Side-chain variation in a minibinder against an actinomycete protein

The target was a pyridoxamine 5'-phosphate oxidase N-terminal domain-containing protein from Actinomycetes, with the sequence: MSVPTEIARARYATVTTYRRDGRPVPTPVGLVADGDELFVLTQRDSGKVKRIRNNAEVTVTPCDMSGRIAVGAPTVPGRARLLDRAETARVRRLMSRRYPISRLVFGFDLLFGRRDRRVGIAIAL

The starting design was a 90-residue minibinder: SEPKIVVTIVKALGREYILVTTTKGADDTAIELFFFMVEEVYKAKSLEELEKVVDQFKEAVILYGGPGPPILQDLINLLDKIVEEFRAEQ

Folding the sequences together gives this model.
Amino acid sequence: MSVPTEIARARYATVTTYRRDGRPVPTPVGLVADGDELFVLTQRDSGKVKRIRNNAEVTVTPCDMSGRIAVGAPTVPGRARLLDRAETARVRRLMSRRYPISRLVFGFDLLFGRRDRRVGIAIAL
Amino acid sequence: SEPKIVVTIVKALGREYILVTTTKGADDTAIELFFFMVEEVYKAKSLEELEKVVDQFKEAVILYGGPGPPILQDLINLLDKIVEEFRAEQ
């Protein structure tokens, strides 16, 4: 088992990605643990996706829904990969089950013909 | 396609607030989410309900792909201030 229990139970985490010059860019995301990996769903054209394409090394730190990190929260290094359409669809289903409000977001995407707007990210810790 | 200024009245627990924000960086999903949540805030009948709506909105923004464009962040910032005002009066 590779996903720490504290992170596996977290609803939200700050995923830190890195610019080419090494500067960290923290962004809060919703998590779903499945098997030995963590999964994130985000906008395909986001800065975090661009940064992951350039540098797959990330860190994961549990946070609250406002992105606040408690004193003593663990920060765990990980390696991110972008998922294809089928894998992304599976992550979307996992997100819909864990976060019912996500159905609203995905519903608006569907209403506006934007089904491919989000991409899944798998993070191996 | 061109960013617009959005001026809207946010009504929460009998008080009105004017929010001035922008559509810069927002797609149609973000704009719809914004107006949906303004309506949900209006419907809240207690501080407890308002706090739940605000939490639900924050979760939706993270799942949208946080941190979100200004129109979503400006609403979150206003709602945090509103909740703090009501809490201080408890």

The site combined a hydrophobic helical surface, running from target Ile101 to Phe112, with strand and loop residues including Tyr12, Gln43, Met65 and several arginines. The binder met it with two helices and their adjoining loops. All structures were computed, and each effect on binding was a model's judgement of the interface rather than a measurement. Each design was made from and compared with the best so far, termed the reference.

The double mutation D28E/L63M came out ahead of the start in the prediction and became the reference. In the binder's first helix, Glu28 kept the contact with target Phe112 and added a salt bridge to Arg114, plausibly through its longer reach. In the second helix, Met63 lay against target Tyr99 and Ser102, as leucine had. Neither mutation could be credited alone.

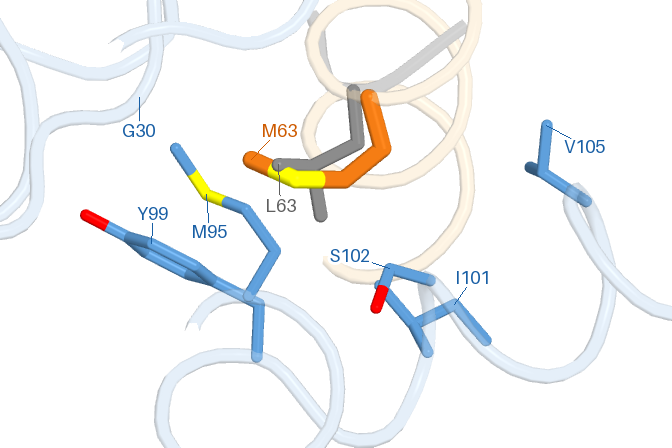
L63M is shown near target Tyr99, Ile101 and Ser102, with the old side chain gray, the new one orange and target residues blue. Here and below, any dashes link polar atoms that lie close in one sampled model; the discussion ignores those that don't recur across predictions.

For E59R, in the second helix, the predicted effect was strongly negative. Glu59 had formed a salt bridge with target Arg11, hydrogen-bonded to Tyr12 and rested against Tyr12, Tyr99 and Ile101. Arginine kept the hydrogen bond but shifted its packing to target Met65 and brought a positive charge close to Arg11. Exchanging attraction for repulsion probably explained much of the loss.

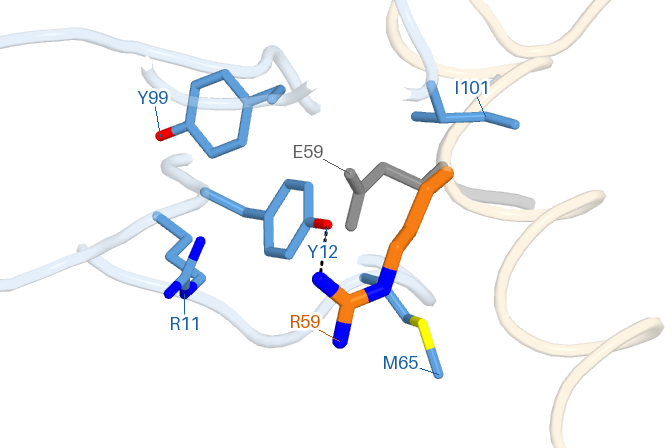
E59R is shown with target Arg11, Tyr12, Met65, Tyr99 and Ile101.

Y64N, at the end of the second helix, came out far behind in the prediction. Tyr64 had contacted target Gln43, Val105 and Arg118, with hydrogen bonds to Gln43 and Arg118. Asparagine touched target Val105 and Phe106 and retained a backbone hydrogen bond with Arg118, but lost Gln43. The small amide apparently could not fill the space occupied by the ring.

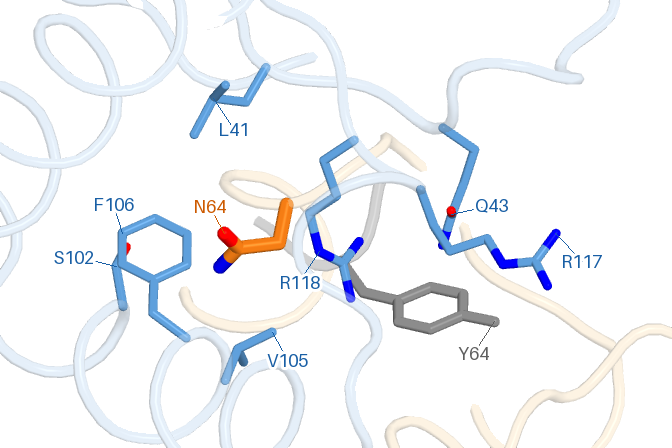
Target Gln43, Val105, Phe106 and Arg118 surround Y64N.

Leucine at the same position, Y64L, had a negative predicted effect. Of the tyrosine's target partners it kept only Val105, and it made no hydrogen bonds. Hydrophobic character alone seemed insufficient at this partly polar patch.

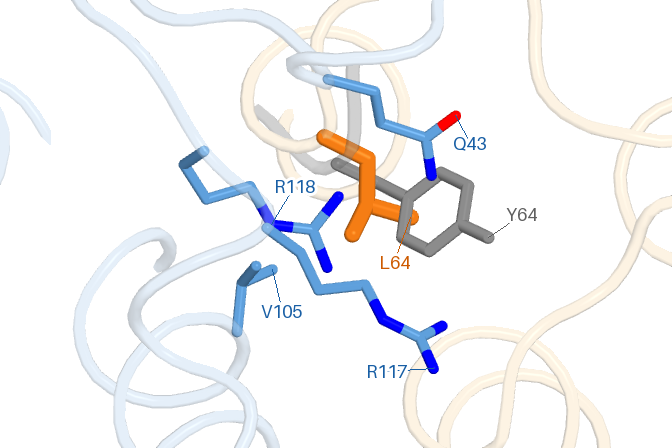
Y64L is drawn beside target Gln43, Val105 and Arg118.

The prediction placed E59W/G65Y far behind the reference. Trp59 still covered target Tyr12, Tyr99 and Ile101, but gave up the salt bridge to Arg11 and the hydrogen bond to Tyr12. In the loop after the second helix, where Gly65 had only grazed the target, tyrosine met target Gln43 and hydrogen-bonded to Arg118, while binder Tyr64 lost its packing against Gln43. The missing charge, crowding in the loop or both could have been responsible.

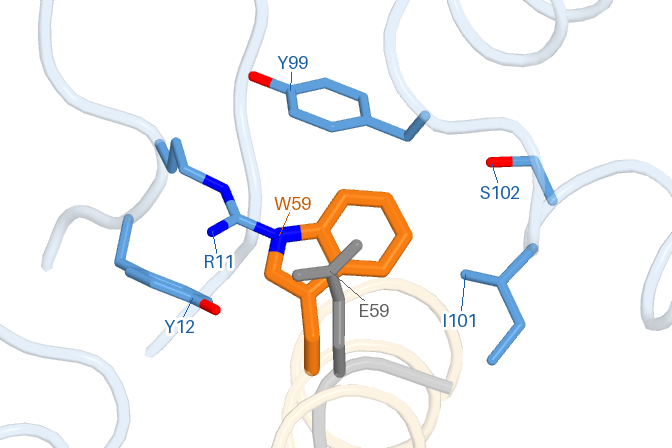
E59W appears with target Arg11, Tyr12, Tyr99 and Ile101.

M37F, in the first helix, had a positive predicted effect and was carried forward. Methionine had made no consistent contact, whereas phenylalanine reached target Ile101 and Leu104, and binder Leu33 gained a contact with target Val105. The rigid ring probably helped the helix cover this hydrophobic surface more fully.

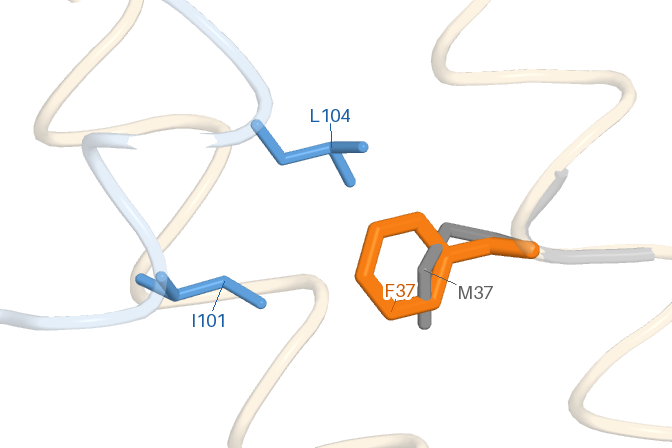
M37F is shown with target Ile101 and Leu104.

With Q56I, in the second helix, the predicted effect was neutral, and the reference was retained. Isoleucine settled against target Ile101, which glutamine had merely brushed, and binder Ala60 also gained contact there. Further packing may have added little because binder Phe37 already engaged that residue.

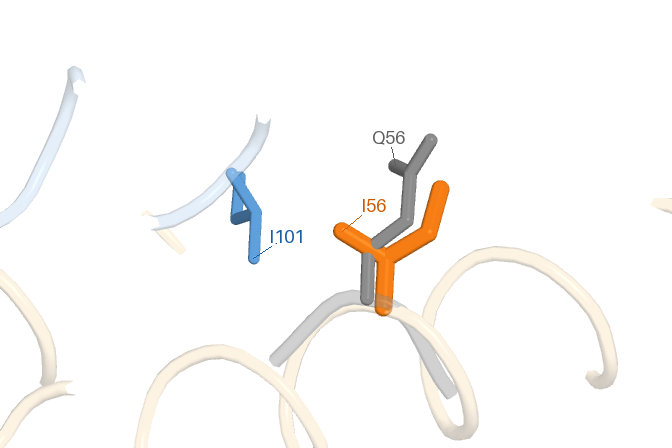
Q56I is drawn beside target Ile101.

I62H, further along that helix, came out behind in the prediction. Ile62 had fitted among target Tyr12, Val29 and Met65. Histidine kept Tyr12, exchanged Val29 for Pro28 and hydrogen-bonded to the Met65 backbone, while binder Glu59 lost its packing against target Tyr12. The new polar bond apparently did not repay the lost hydrophobic fit.

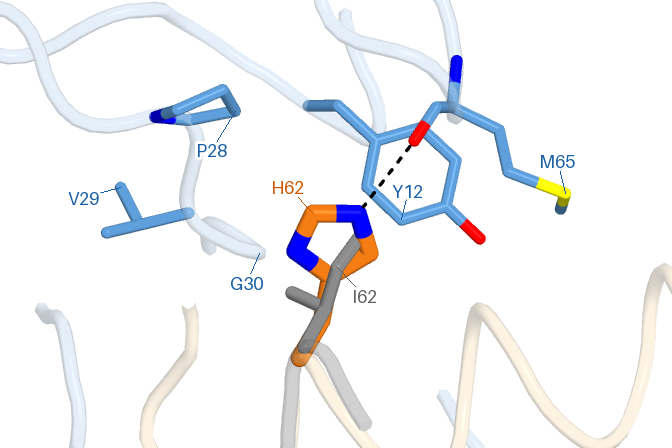
Target Tyr12, Pro28, Val29 and Met65 are shown around I62H.

The predicted effect of D27L/F36A was strongly negative. Asp27, in the loop before the first helix, had lain at the fringe of target Arg114, Arg117 and Arg118, and binder Phe36 had rested on target Leu104. The mutated binder could not be placed reliably, so its contacts were unknown. Losing either an acid near the arginines or a ring on the hydrophobic surface might have been costly.

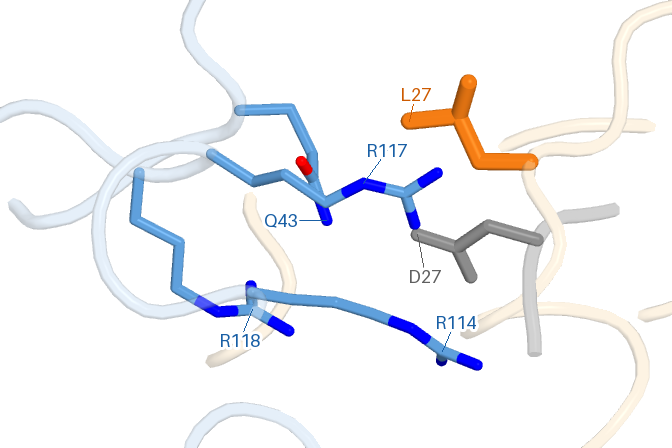
D27L is shown with target Arg114, Arg117 and Arg118.

E28Q/Y64F fell behind the reference in the prediction. Gln28 stayed against target Phe112 but lost the salt bridge to Arg114. Binder Phe64 contacted target Leu41, Val105, Phe106 and Arg118, yet lacked the tyrosine's hydrogen bonds to Gln43 and Arg118. Both mutations removed polar interactions, and this design alone could not separate them.

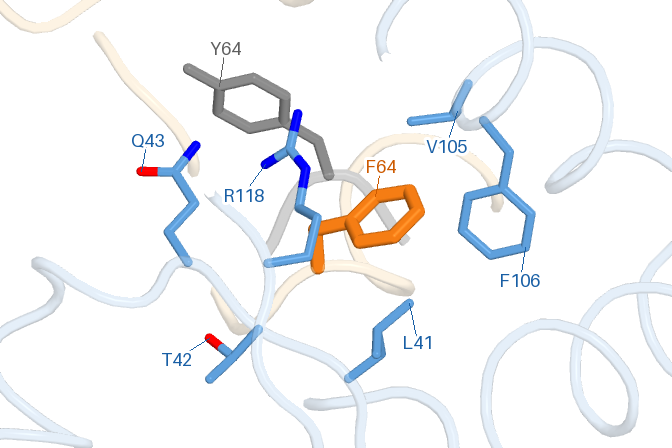
Y64F appears among target Leu41, Gln43, Val105, Phe106 and Arg118.

F36Y came out level in the prediction and was not adopted. Tyrosine preserved the contact with target Leu104 and also touched Phe108, suggesting that either aromatic ring served at this first-helix position.

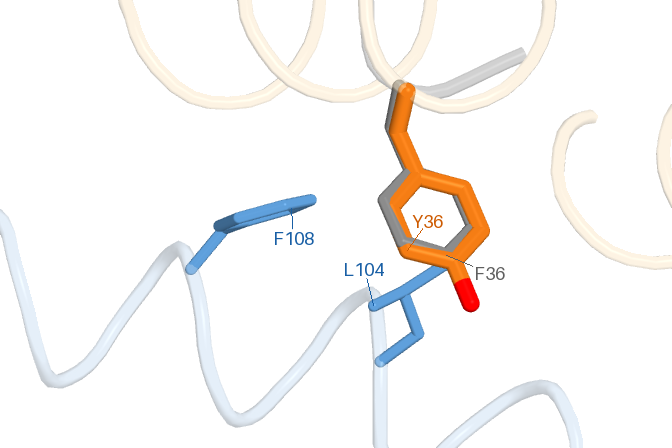
F36Y is drawn with target Leu104 and Phe108.

On its own, E28Q had a neutral predicted effect, and the reference kept Glu28. The contact with target Phe112 again survived while the salt bridge to Arg114 disappeared, so that bridge seemed dispensable. This pointed to Y64F, and thus the missing hydroxyl, as the likelier cause of the loss in E28Q/Y64F.

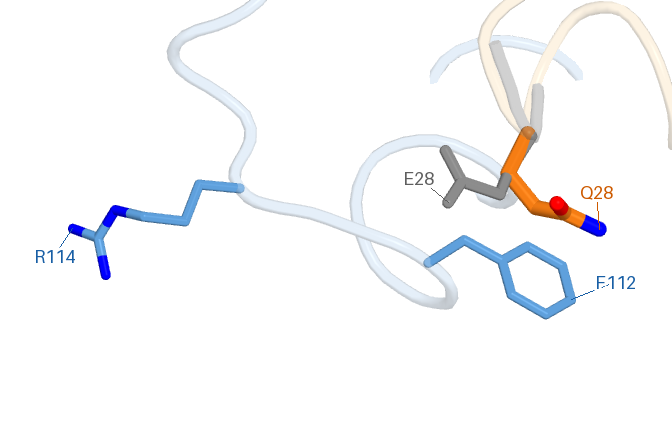
E28Q is shown beside target Phe112 and Arg114.

D27E came out far behind in the prediction. Where aspartate had only skirted the arginines, glutamate formed a salt bridge with target Arg118. Its neighbours rearranged, with binder Thr29 and Glu32 engaging target Arg114 and binder Glu28 losing both Arg114 and Phe112. Further away, binder Glu59 lost target Tyr99. The longer side chain may have gained its bridge by displacing the surrounding interface.

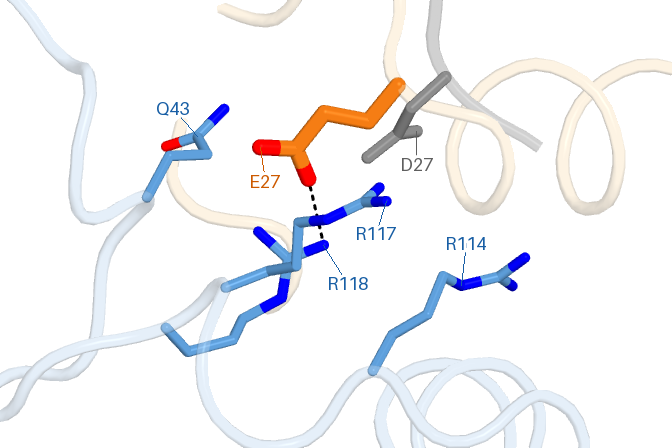
Target Gln43, Arg114, Arg117 and Arg118 are drawn around D27E.

For E32A, in the first helix, the predicted effect was positive, and this design became the reference. Alanine touched target Phe108 and Phe112 just as glutamate had, and binder Gly65 lost a backbone hydrogen bond to target Lys48, so the contacts did not explain the gain. A small, helix-favouring residue may have suited the aromatic surface better than a carboxylate.

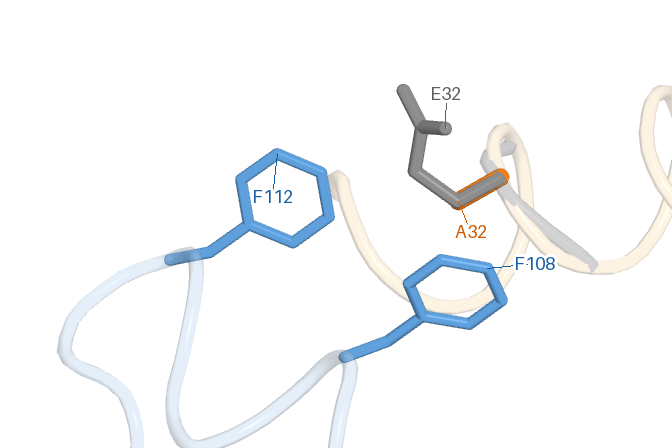
E32A is shown with target Phe108 and Phe112.

K58L, in the second helix, had a negative predicted effect. Leucine lay against target Met65 as lysine had, but binder Phe37 lost target Ile101 and binder Glu59 lost target Tyr99, which hinted at a shift in how the binder sat.

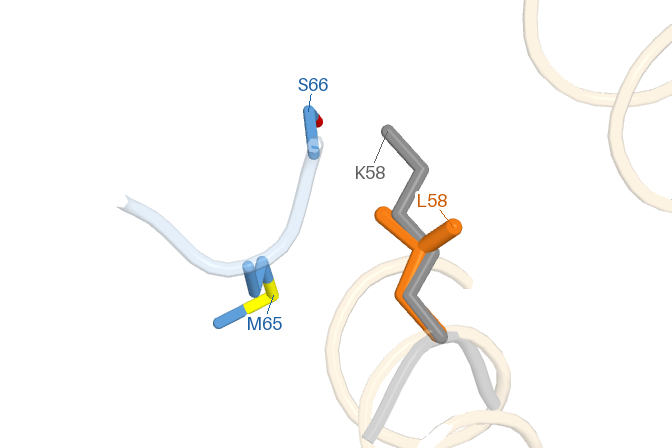
K58L appears beside target Met65 and Ser66.

K58I also came out behind in the prediction. The contact with target Met65 persisted, and no other contact change accounted for the result. Since both branched hydrophobic residues fared worse, lysine's charge or flexibility may have mattered.

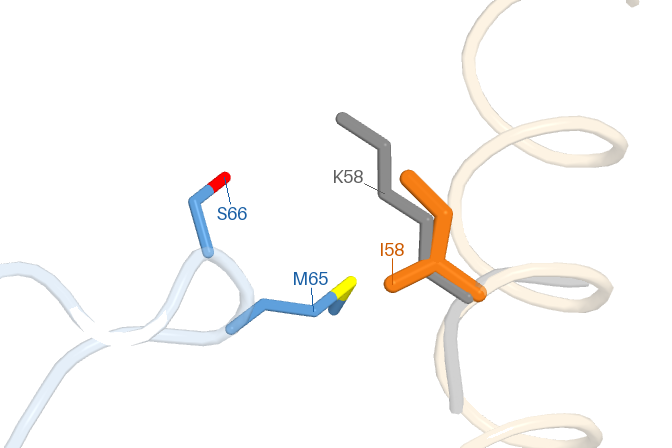
K58I is drawn with target Met65 and Ser66.

The best design overall carried D28E/E32A/M37F/L63M and came out far ahead of the start in the prediction, with a confidently modelled interface. Its sequence was: SEPKIVVTIVKALGREYILVTTTKGADETAIALFFFFVEEVYKAKSLEELEKVVDQFKEAVIMYGGPGPPILQDLINLLDKIVEEFRAEQ

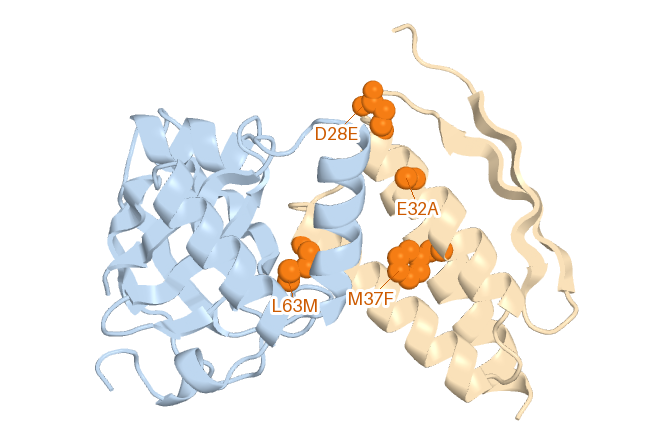
The whole final complex is shown with the target pale blue, the binder pale orange and side chains that differ from the start as orange spheres.

Along the binder's first helix, the predictions favoured a nonpolar face against target Ile101, Leu104, Val105, Phe108 and Phe112. This comprised a small Ala32, Leu33, either phenylalanine or tyrosine at position 36, and Phe37. Position 28 accepted glutamate or glutamine, while the short Asp27 was preferred beside the target's arginines.

On the second helix, they favoured an acidic Glu59 opposite target Arg11 and Tyr12, an aliphatic Ile62 against target Val29 and Met65, and Tyr64, offering both a ring and hydrogen bonds to target Gln43 and Arg118. Lysine was preferred at position 58, and Met63 was accommodated, although never tested alone. The predictions argued against a positive charge at position 59, histidine at 62, smaller side chains at 64, branched hydrophobic residues at 58 and a longer acid at 27, even where the mutation brought a new hydrogen bond or salt bridge.